# Side-chain changes in a minibinder against a Nocardia NTF2 family protein

The binder covers a surface built mostly from β-strands on a nuclear transport factor 2 family protein from Nocardia. Aromatic and aliphatic side chains lie there among charged and polar ones. The 69-residue binder meets them with a short strand, two helices and a loop.

Target sequence: MTIDDIVYVWICARLDADGGPVVDLFQSDPWEGDDGDGIVGRTIESWWESLSFDGITPAEPGALVDITAVDDLLRVCGYQRLNDWITRTGRSGQTVHSADGQIRIEDIR

Starting binder: SSIDPVRFKDIAEVAIRKARELKEQGNKEEVKRVVKRFLSFVETMVDIGLIEIEPDDYELLEELKRIAQ

Predicted complex (target, then binder):
Amino acid sequence: MTIDDIVYVWICARLDADGGPVVDLFQSDPWEGDDGDGIVGRTIESWWESLSFDGITPAEPGALVDITAVDDLLRVCGYQRLNDWITRTGRSGQTVHSADGQIRIEDIR
Amino acid sequence: SSIDPVRFKDIAEVAIRKARELKEQGNKEEVKRVVKRFLSFVETMVDIGLIEIEPDDYELLEELKRIAQ
Repeated sequence: MTIDDIVYVWICARLDADGGPVVDLFQSDPWEGDDGDGIVGRTIESWWESLSFDGITPAEPGALVDITAVDDLLRVCGYQRLNDWITRTGRSGQTVHSADGQIRIEDIR
Repeated sequence: SSIDPVRFKDIAEVAIRKARELKEQGNKEEVKRVVKRFLSFVETMVDIGLIEIEPDDYELLEELKRIAQ
């Protein structure tokens, strides 16, 4: 197994227009900063896949993405997160969590 | 955070490529689903400030809508 057998992804977790949690993964090409800085940038190469938990919509307006459940879903699907979630909230109150991640080619389902 | 914003053109071109691939496979319902999801994604990304759409790049949204017709 070699480092060349890795697919890098940019991960975005949010509630979609139908109110269900979705995780969009874009194949990325990240680069690292100086020693200890980790990933400091990336470009987007493809729309790799989209994950969702089920067909169940959130029960309440204003529901938040359950980021622990997102991490569990990513792990079950073979993804490893490479840095902390960054959370952004827009004027509408919508919240998105993003992070960099990877999957080994042998673990792609 | 030091994470750079994502350029709209890059993600839109990726979405167009995906939608065209699905259309070539004859999967018309999946094309519509993917386009709907991407339009919702873009709306959210603009709202949170991660994406800005340049005037010249709105044609990419119109192309996506045409693919899904």

All structures and outcomes here are model predictions, not measurements. Each mutant is made from the baseline, the best design so far, and compared with it.

## 1. V6W, F41W, I48Q

Binder V6, in the strand, touches target W10 and I44. In helix 2, F41 covers target C12, R14 and F26, and I48 meets target R88, G90 and V96. The mutant ranks lower. Both tryptophans lose partners: W6 keeps only target I44, and W41 shifts to target D24 and F26. They may be too bulky, and Q48's hydrogen bond to the target Q94 backbone does not rescue the set.

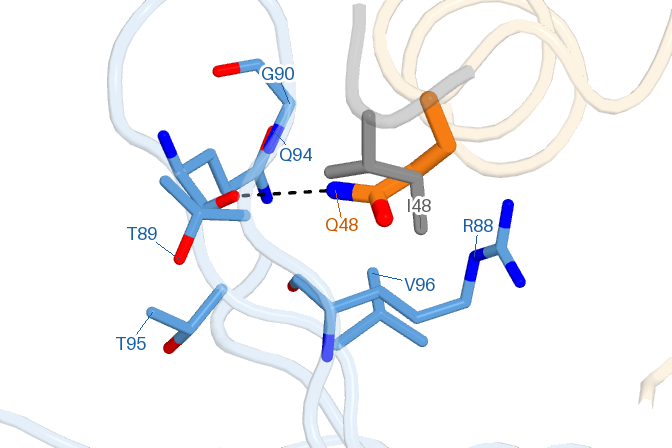
I48Q near target R88, Q94 and V96, with the old side chain gray, the new one orange and target residues blue. Each close-up shows one of several predicted models, with close polar atoms joined by dashes; only those that persist from model to model count as bonds in the text.

## 2. A15I, D47Q, L50Y

Binder A15 touches target W47, D47 hydrogen-bonds to target S92, and L50 rests against target W10 and R88. Together the changes are computed to be strongly unfavorable, and the binder cannot be placed reliably. Every new side chain is larger, so crowding is plausible.

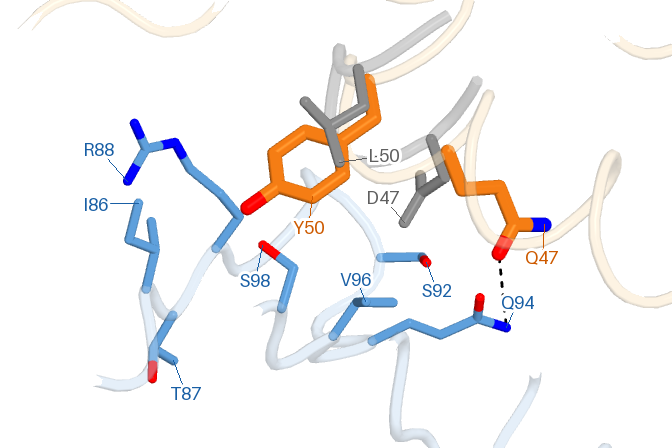
D47Q and L50Y near target I86, R88, S92 and Q94.

## 3. D4Y, V6I, D47S

Binder D4 grazes target R42, V6 touches target W10 and I44, and D47 bonds to the side chain and backbone of target S92. This combination ranks lower. Y4 gains target W31 and a backbone bond to V40, and I6 adds target R42. S47, however, trades the S92 bonds for one to target Q94, which may outweigh those gains.

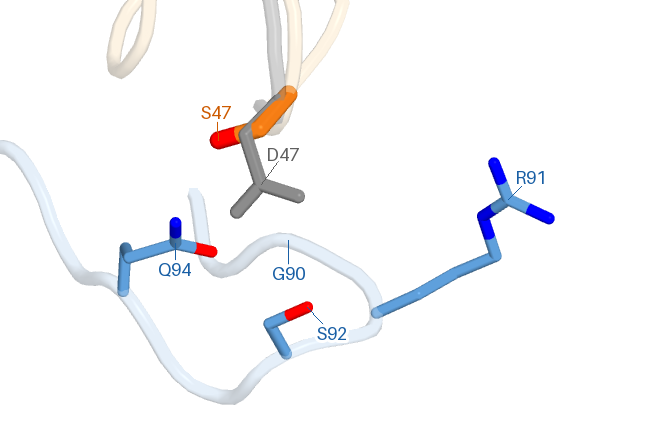
D47S near target G90, S92 and Q94.

## 4. F41E

Binder F41 lies over target C12, R14 and F26. With glutamate there, the design ranks far lower and has no dependable docked position. Burying a charge on this largely nonpolar patch is probably costly, even with an arginine nearby.

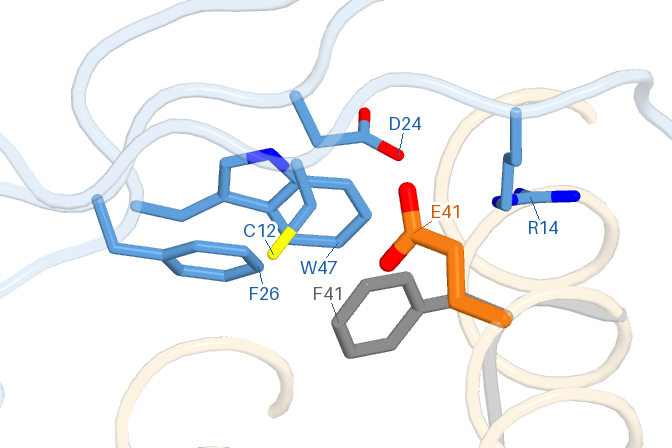
F41E laid onto the baseline pose, near target C12, R14 and F26.

## 5. V6L, F38L, D47N

Binder V6 touches target W10 and I44, F38 leans on target W47, and D47 bonds to target S92. The set is computed to be unfavorable. L6 keeps the same partners, but L38 hardly reaches the tryptophan, and N47 bonds to target Q94 in place of S92. Either loss could contribute.

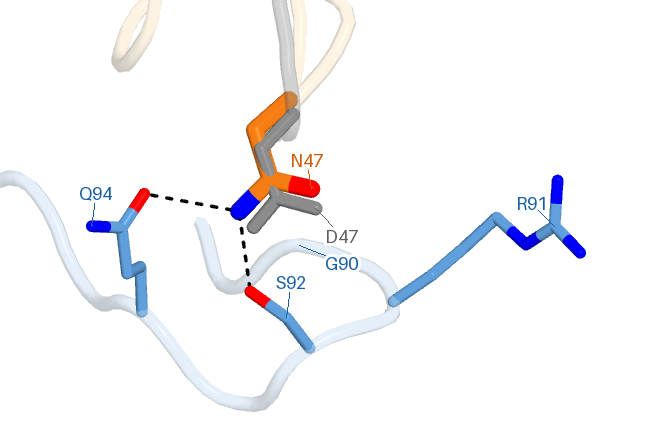
D47N near target G90, S92 and Q94.

## 6. I48T

Binder I48, at the end of helix 2, contacts target R88, G90 and V96. The mutant ranks higher and becomes the baseline. T48 touches target R88, T89 and V96, while binder K18 gains target W47 and L50 gains V96. A smaller, partly polar side chain may settle more easily at this edge while retaining a methyl group for nonpolar contact.

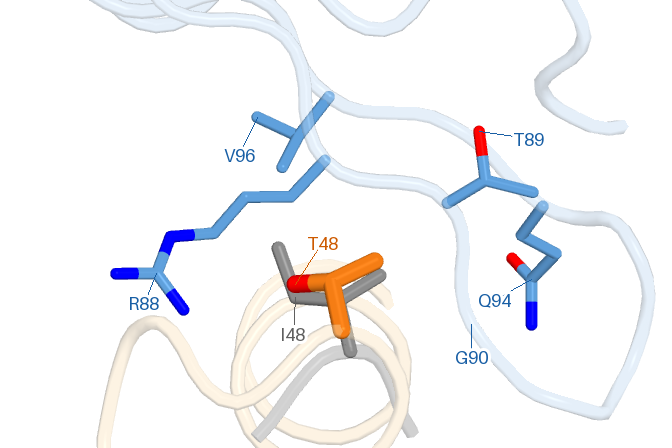
I48T near target R88, T89 and V96.

## 7. I11Y, R37M

Binder I11, in helix 1, touches target F26. R37, in helix 2, meets target V22 and forms a salt bridge with D24, though it sits near the like charge of R14. The pair is computed to be strongly unfavorable, with no reliable pose. Methionine cannot make that salt bridge, and tyrosine may crowd the target's ring.

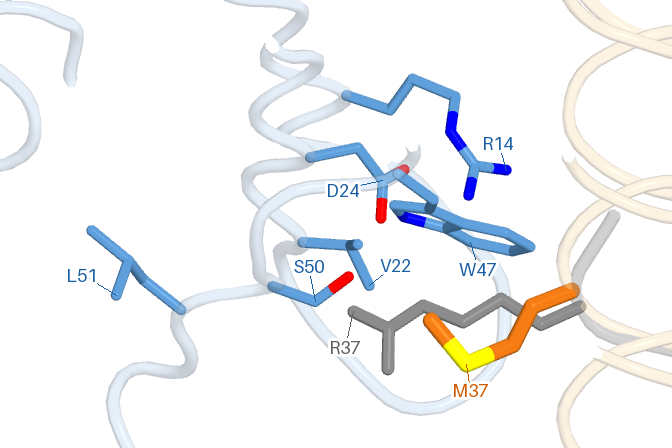
R37M laid onto the baseline pose, near target R14, V22 and D24.

## 8. V6F

Binder V6 now touches target W10, R42 and I44. Phenylalanine here ranks lower. It keeps the same partners, and binder F41 gains target W10, so the contacts do not explain the drop.

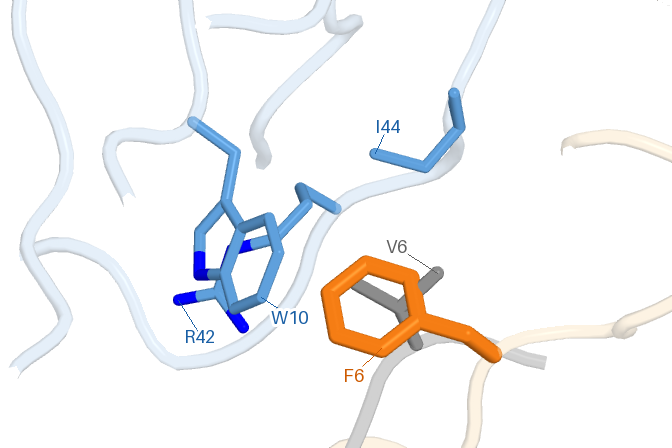
V6F near target W10, R42 and I44.

## 9. D4E, T44A, T48I

Binder D4 touches target V40 and bonds through its backbone to R42. T44 meets target R14 and hydrogen-bonds to Q94, and T48 touches target R88, T89 and V96. The result ranks lower. E4 has no lasting contact, A44 lacks the hydroxyl for the Q94 bond, and I48 undoes the earlier favorable change despite adding target G90. Any of these may matter.

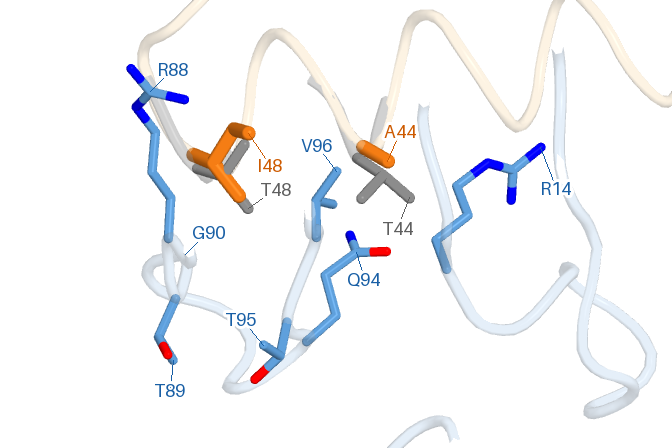
T48I and T44A near target R14, R88, Q94 and V96.

## 10. R17K, F38K

Binder R17 hydrogen-bonds to the backbone of target E45, and F38 lies against target W47. The double lysine mutant ranks far lower, and its placement is uncertain. K38 puts a charge where a ring met a ring, and K17 may not reproduce arginine's bond.

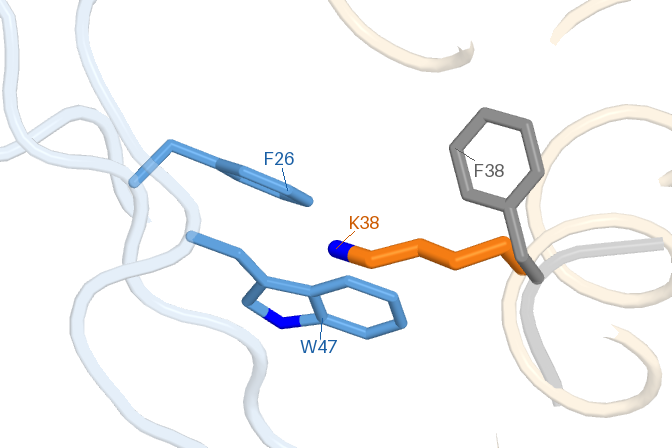
F38K laid onto the baseline pose, near target F26 and W47.

## 11. F38V, D47N

Binder F38 touches target W47, while D47 bonds to the backbone of target R91 and S92 and to the S92 side chain. These changes are computed to be strongly unfavorable. V38 still reaches the tryptophan, but binder K18 and V34 lose it, and N47 only brushes the target loop. A carboxylate probably suits that loop's hydrogen-bond donors better than an amide does.

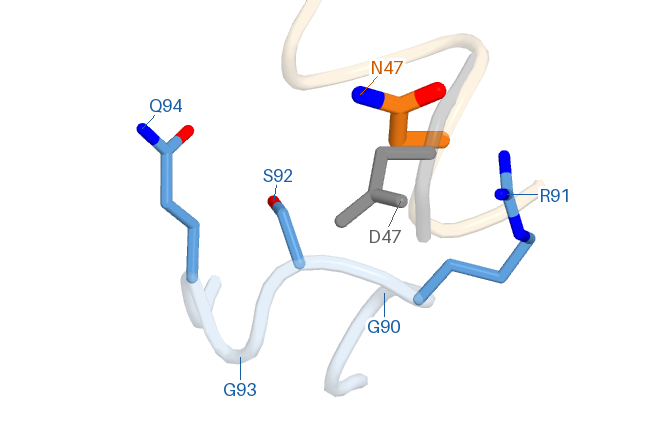
D47N near target G90, R91 and S92.

## 12. S1N, D4E, V6F

Binder S1 has no lasting target contact, D4 meets target V40 and R42, and V6 touches target W10, R42 and I44. The mutant ranks higher, and all three changes join I48T in the baseline. N1 and E4 make no stable contact and F6 keeps valine's partners, but binder P5 gains a backbone bond to target R42. Since V6F alone ranked lower, the benefit seems to depend on the accompanying changes, perhaps through how the strand sits.

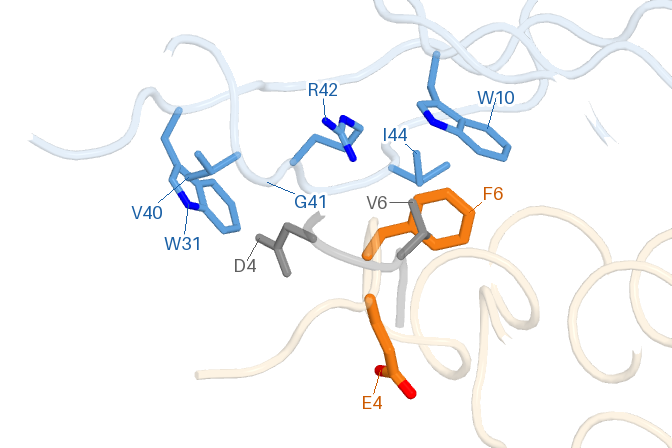
V6F and D4E near target W10, V40, R42 and I44.

## 13. R7N

Binder R7, in the loop after the strand, has no persistent target contact. Asparagine there is computed to be strongly unfavorable. N7 makes no lasting contact either, but binder P5 loses a bond to target R42, and V14 loses target I44 and E45. The effect may be indirect, through loop shape or charge.

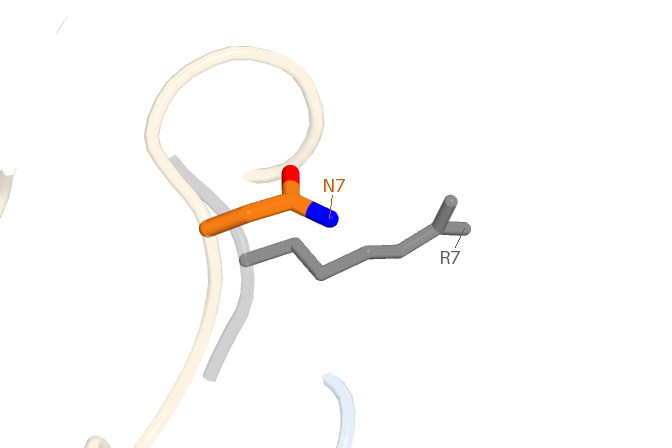
R7N, with no target residue close enough to be drawn.

## 14. T48I

Binder T48 touches target R88, G90 and V96. Restoring isoleucine ranks far lower. I48 has the same partners, yet the distant binder residues P5 and V14 lose contacts. The larger side chain may shift the whole binder, consistent with the preference seen in mutant 6.

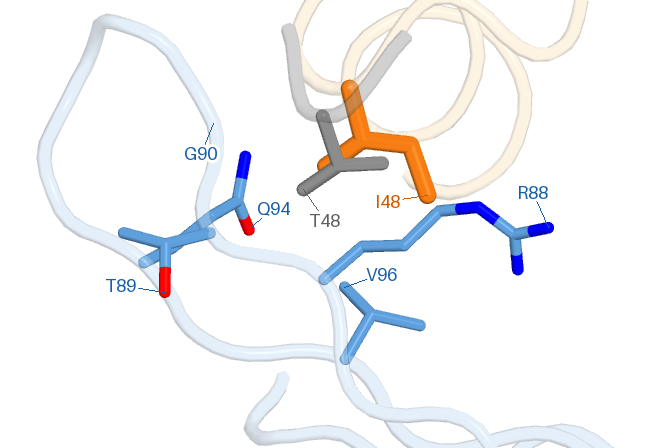
T48I near target R88, G90 and V96.

## 15. F6H, R37P, L50E

Binder F6 touches target W10, R42 and I44. R37 meets target R14, V22 and W47 and pairs with D24, while L50 touches target R88 and V96. The mutant ranks far lower. E50 gains a salt bridge with target R88 but loses V96, and H6 loses target I44. P37 gives up the D24 salt bridge and may also distort helix 2.

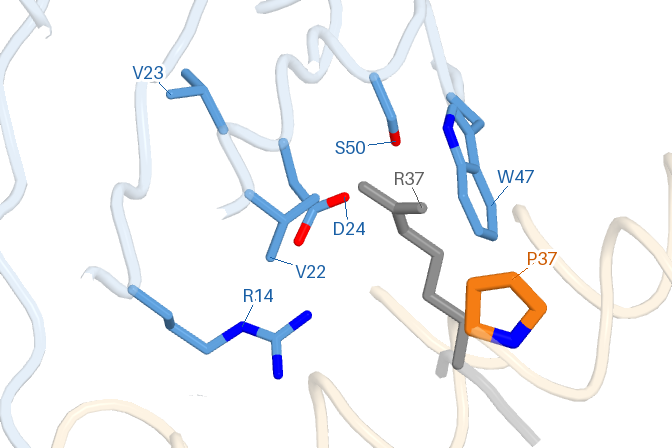
R37P near target R14, V22, D24 and W47.

## 16. I11L, T48I

Binder I11 contacts target F26 and I44, and T48 contacts target R88, G90 and V96. The pair is computed to be strongly unfavorable. L11 loses the phenylalanine, while I48 keeps threonine's partners. T48I alone already ranked far lower, so leucine's own effect is unclear.

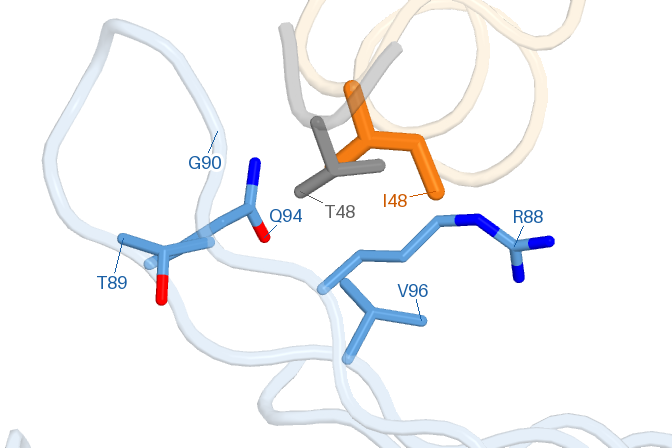
T48I near target R88, T89, G90 and V96.

## 17. K18L, K36S, T44L

Binder K18 lies against target W47, K36 forms a salt bridge with target D18, and T44 touches target R14 and bonds to Q94. This design ranks far lower. L18 and S36 lose steady contact with the target, and L44 touches target R14, Q94 and V96 without a hydrogen bond. The added nonpolar contact apparently cannot offset the losses.

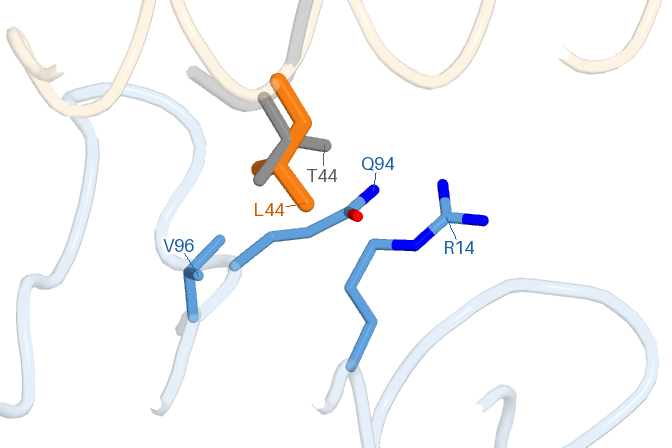
T44L near target R14, Q94 and V96.

## 18. P5D

Binder P5, in the strand, touches target W10 and bonds through its backbone to R42. Aspartate is computed to be strongly unfavorable. D5 retains no steady target contact. It is charged and a poor strand former, which may loosen the pairing with the target.

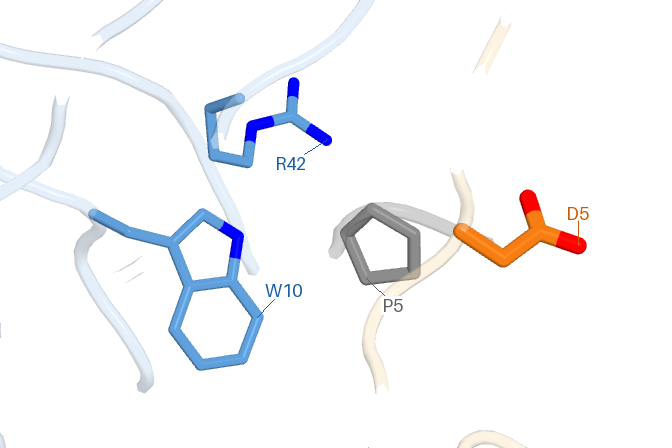
P5D near target W10 and R42.

## 19. P5I, D10N

Binder P5 meets target W10 and R42, while D10, in helix 1, skims target T43 and I44. The mutant ranks higher, and both changes are kept. I5 touches target W31 and T43 and pairs backbone to backbone with R42 and I44. Binder I3 gains a backbone bond to target V40, while N10 only grazes target E45. Isoleucine favors strands and supplies the backbone NH that proline lacks, a likely explanation, although D10N may contribute.

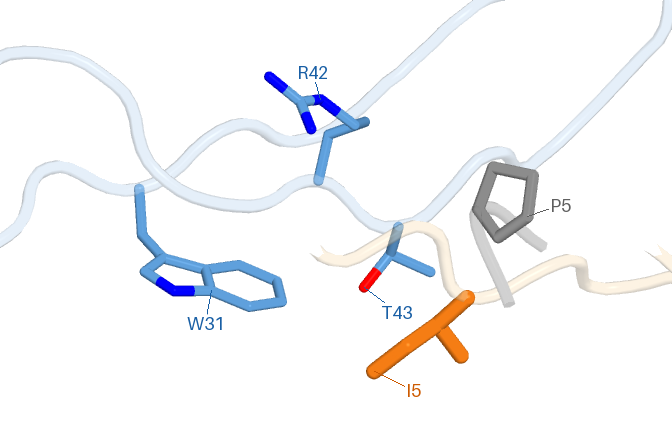
P5I near target W31, R42 and T43, with the earlier binder laid onto the mutant's pose.

## What the predictions favor for this target

Mutant 19 is the best design overall. It carries S1N, D4E, P5I, V6F, D10N and I48T, ranks far higher than the start, and has a confidently predicted interface.

Final binder: NSIEIFRFKNIAEVAIRKARELKEQGNKEEVKRVVKRFLSFVETMVDTGLIEIEPDDYELLEELKRIAQ

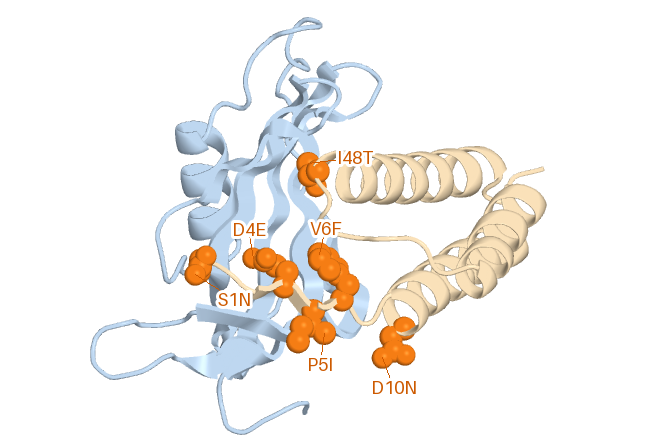
The final complex, with the target pale blue, the binder pale orange and side chains that differ from the start as orange spheres.

The predictions favor a binder strand that pairs with target V40, R42 and I44, with nonpolar I3 and I5 against target W31. In the final model, binder E4 forms salt bridges with target R42 and R88, and R7 forms one with target E45. Binder F6 covers target W10 and I44, but it is favored only in combination.

Along the helices, the favored surface is largely nonpolar. Binder V14, A15, K18, V34 and F38 surround target W47, I11 meets target F26, and aromatic F41 covers target C12 and F26. Polar partners border this patch: binder R37 with target D24, T44 with target Q94, and D47 with the target R91–S92 loop. Support for most of these comes from contacts and combined changes. At binder position 48, small, partly polar threonine is preferred to isoleucine even as a single change.

The clearest changes to avoid in the binder are glutamate at 41, aspartate at 5, asparagine at 7 and a return to isoleucine at 48. Every mutant replacing binder R37, F38, T44, D47 or L50 also ranks lower, though always with other changes present.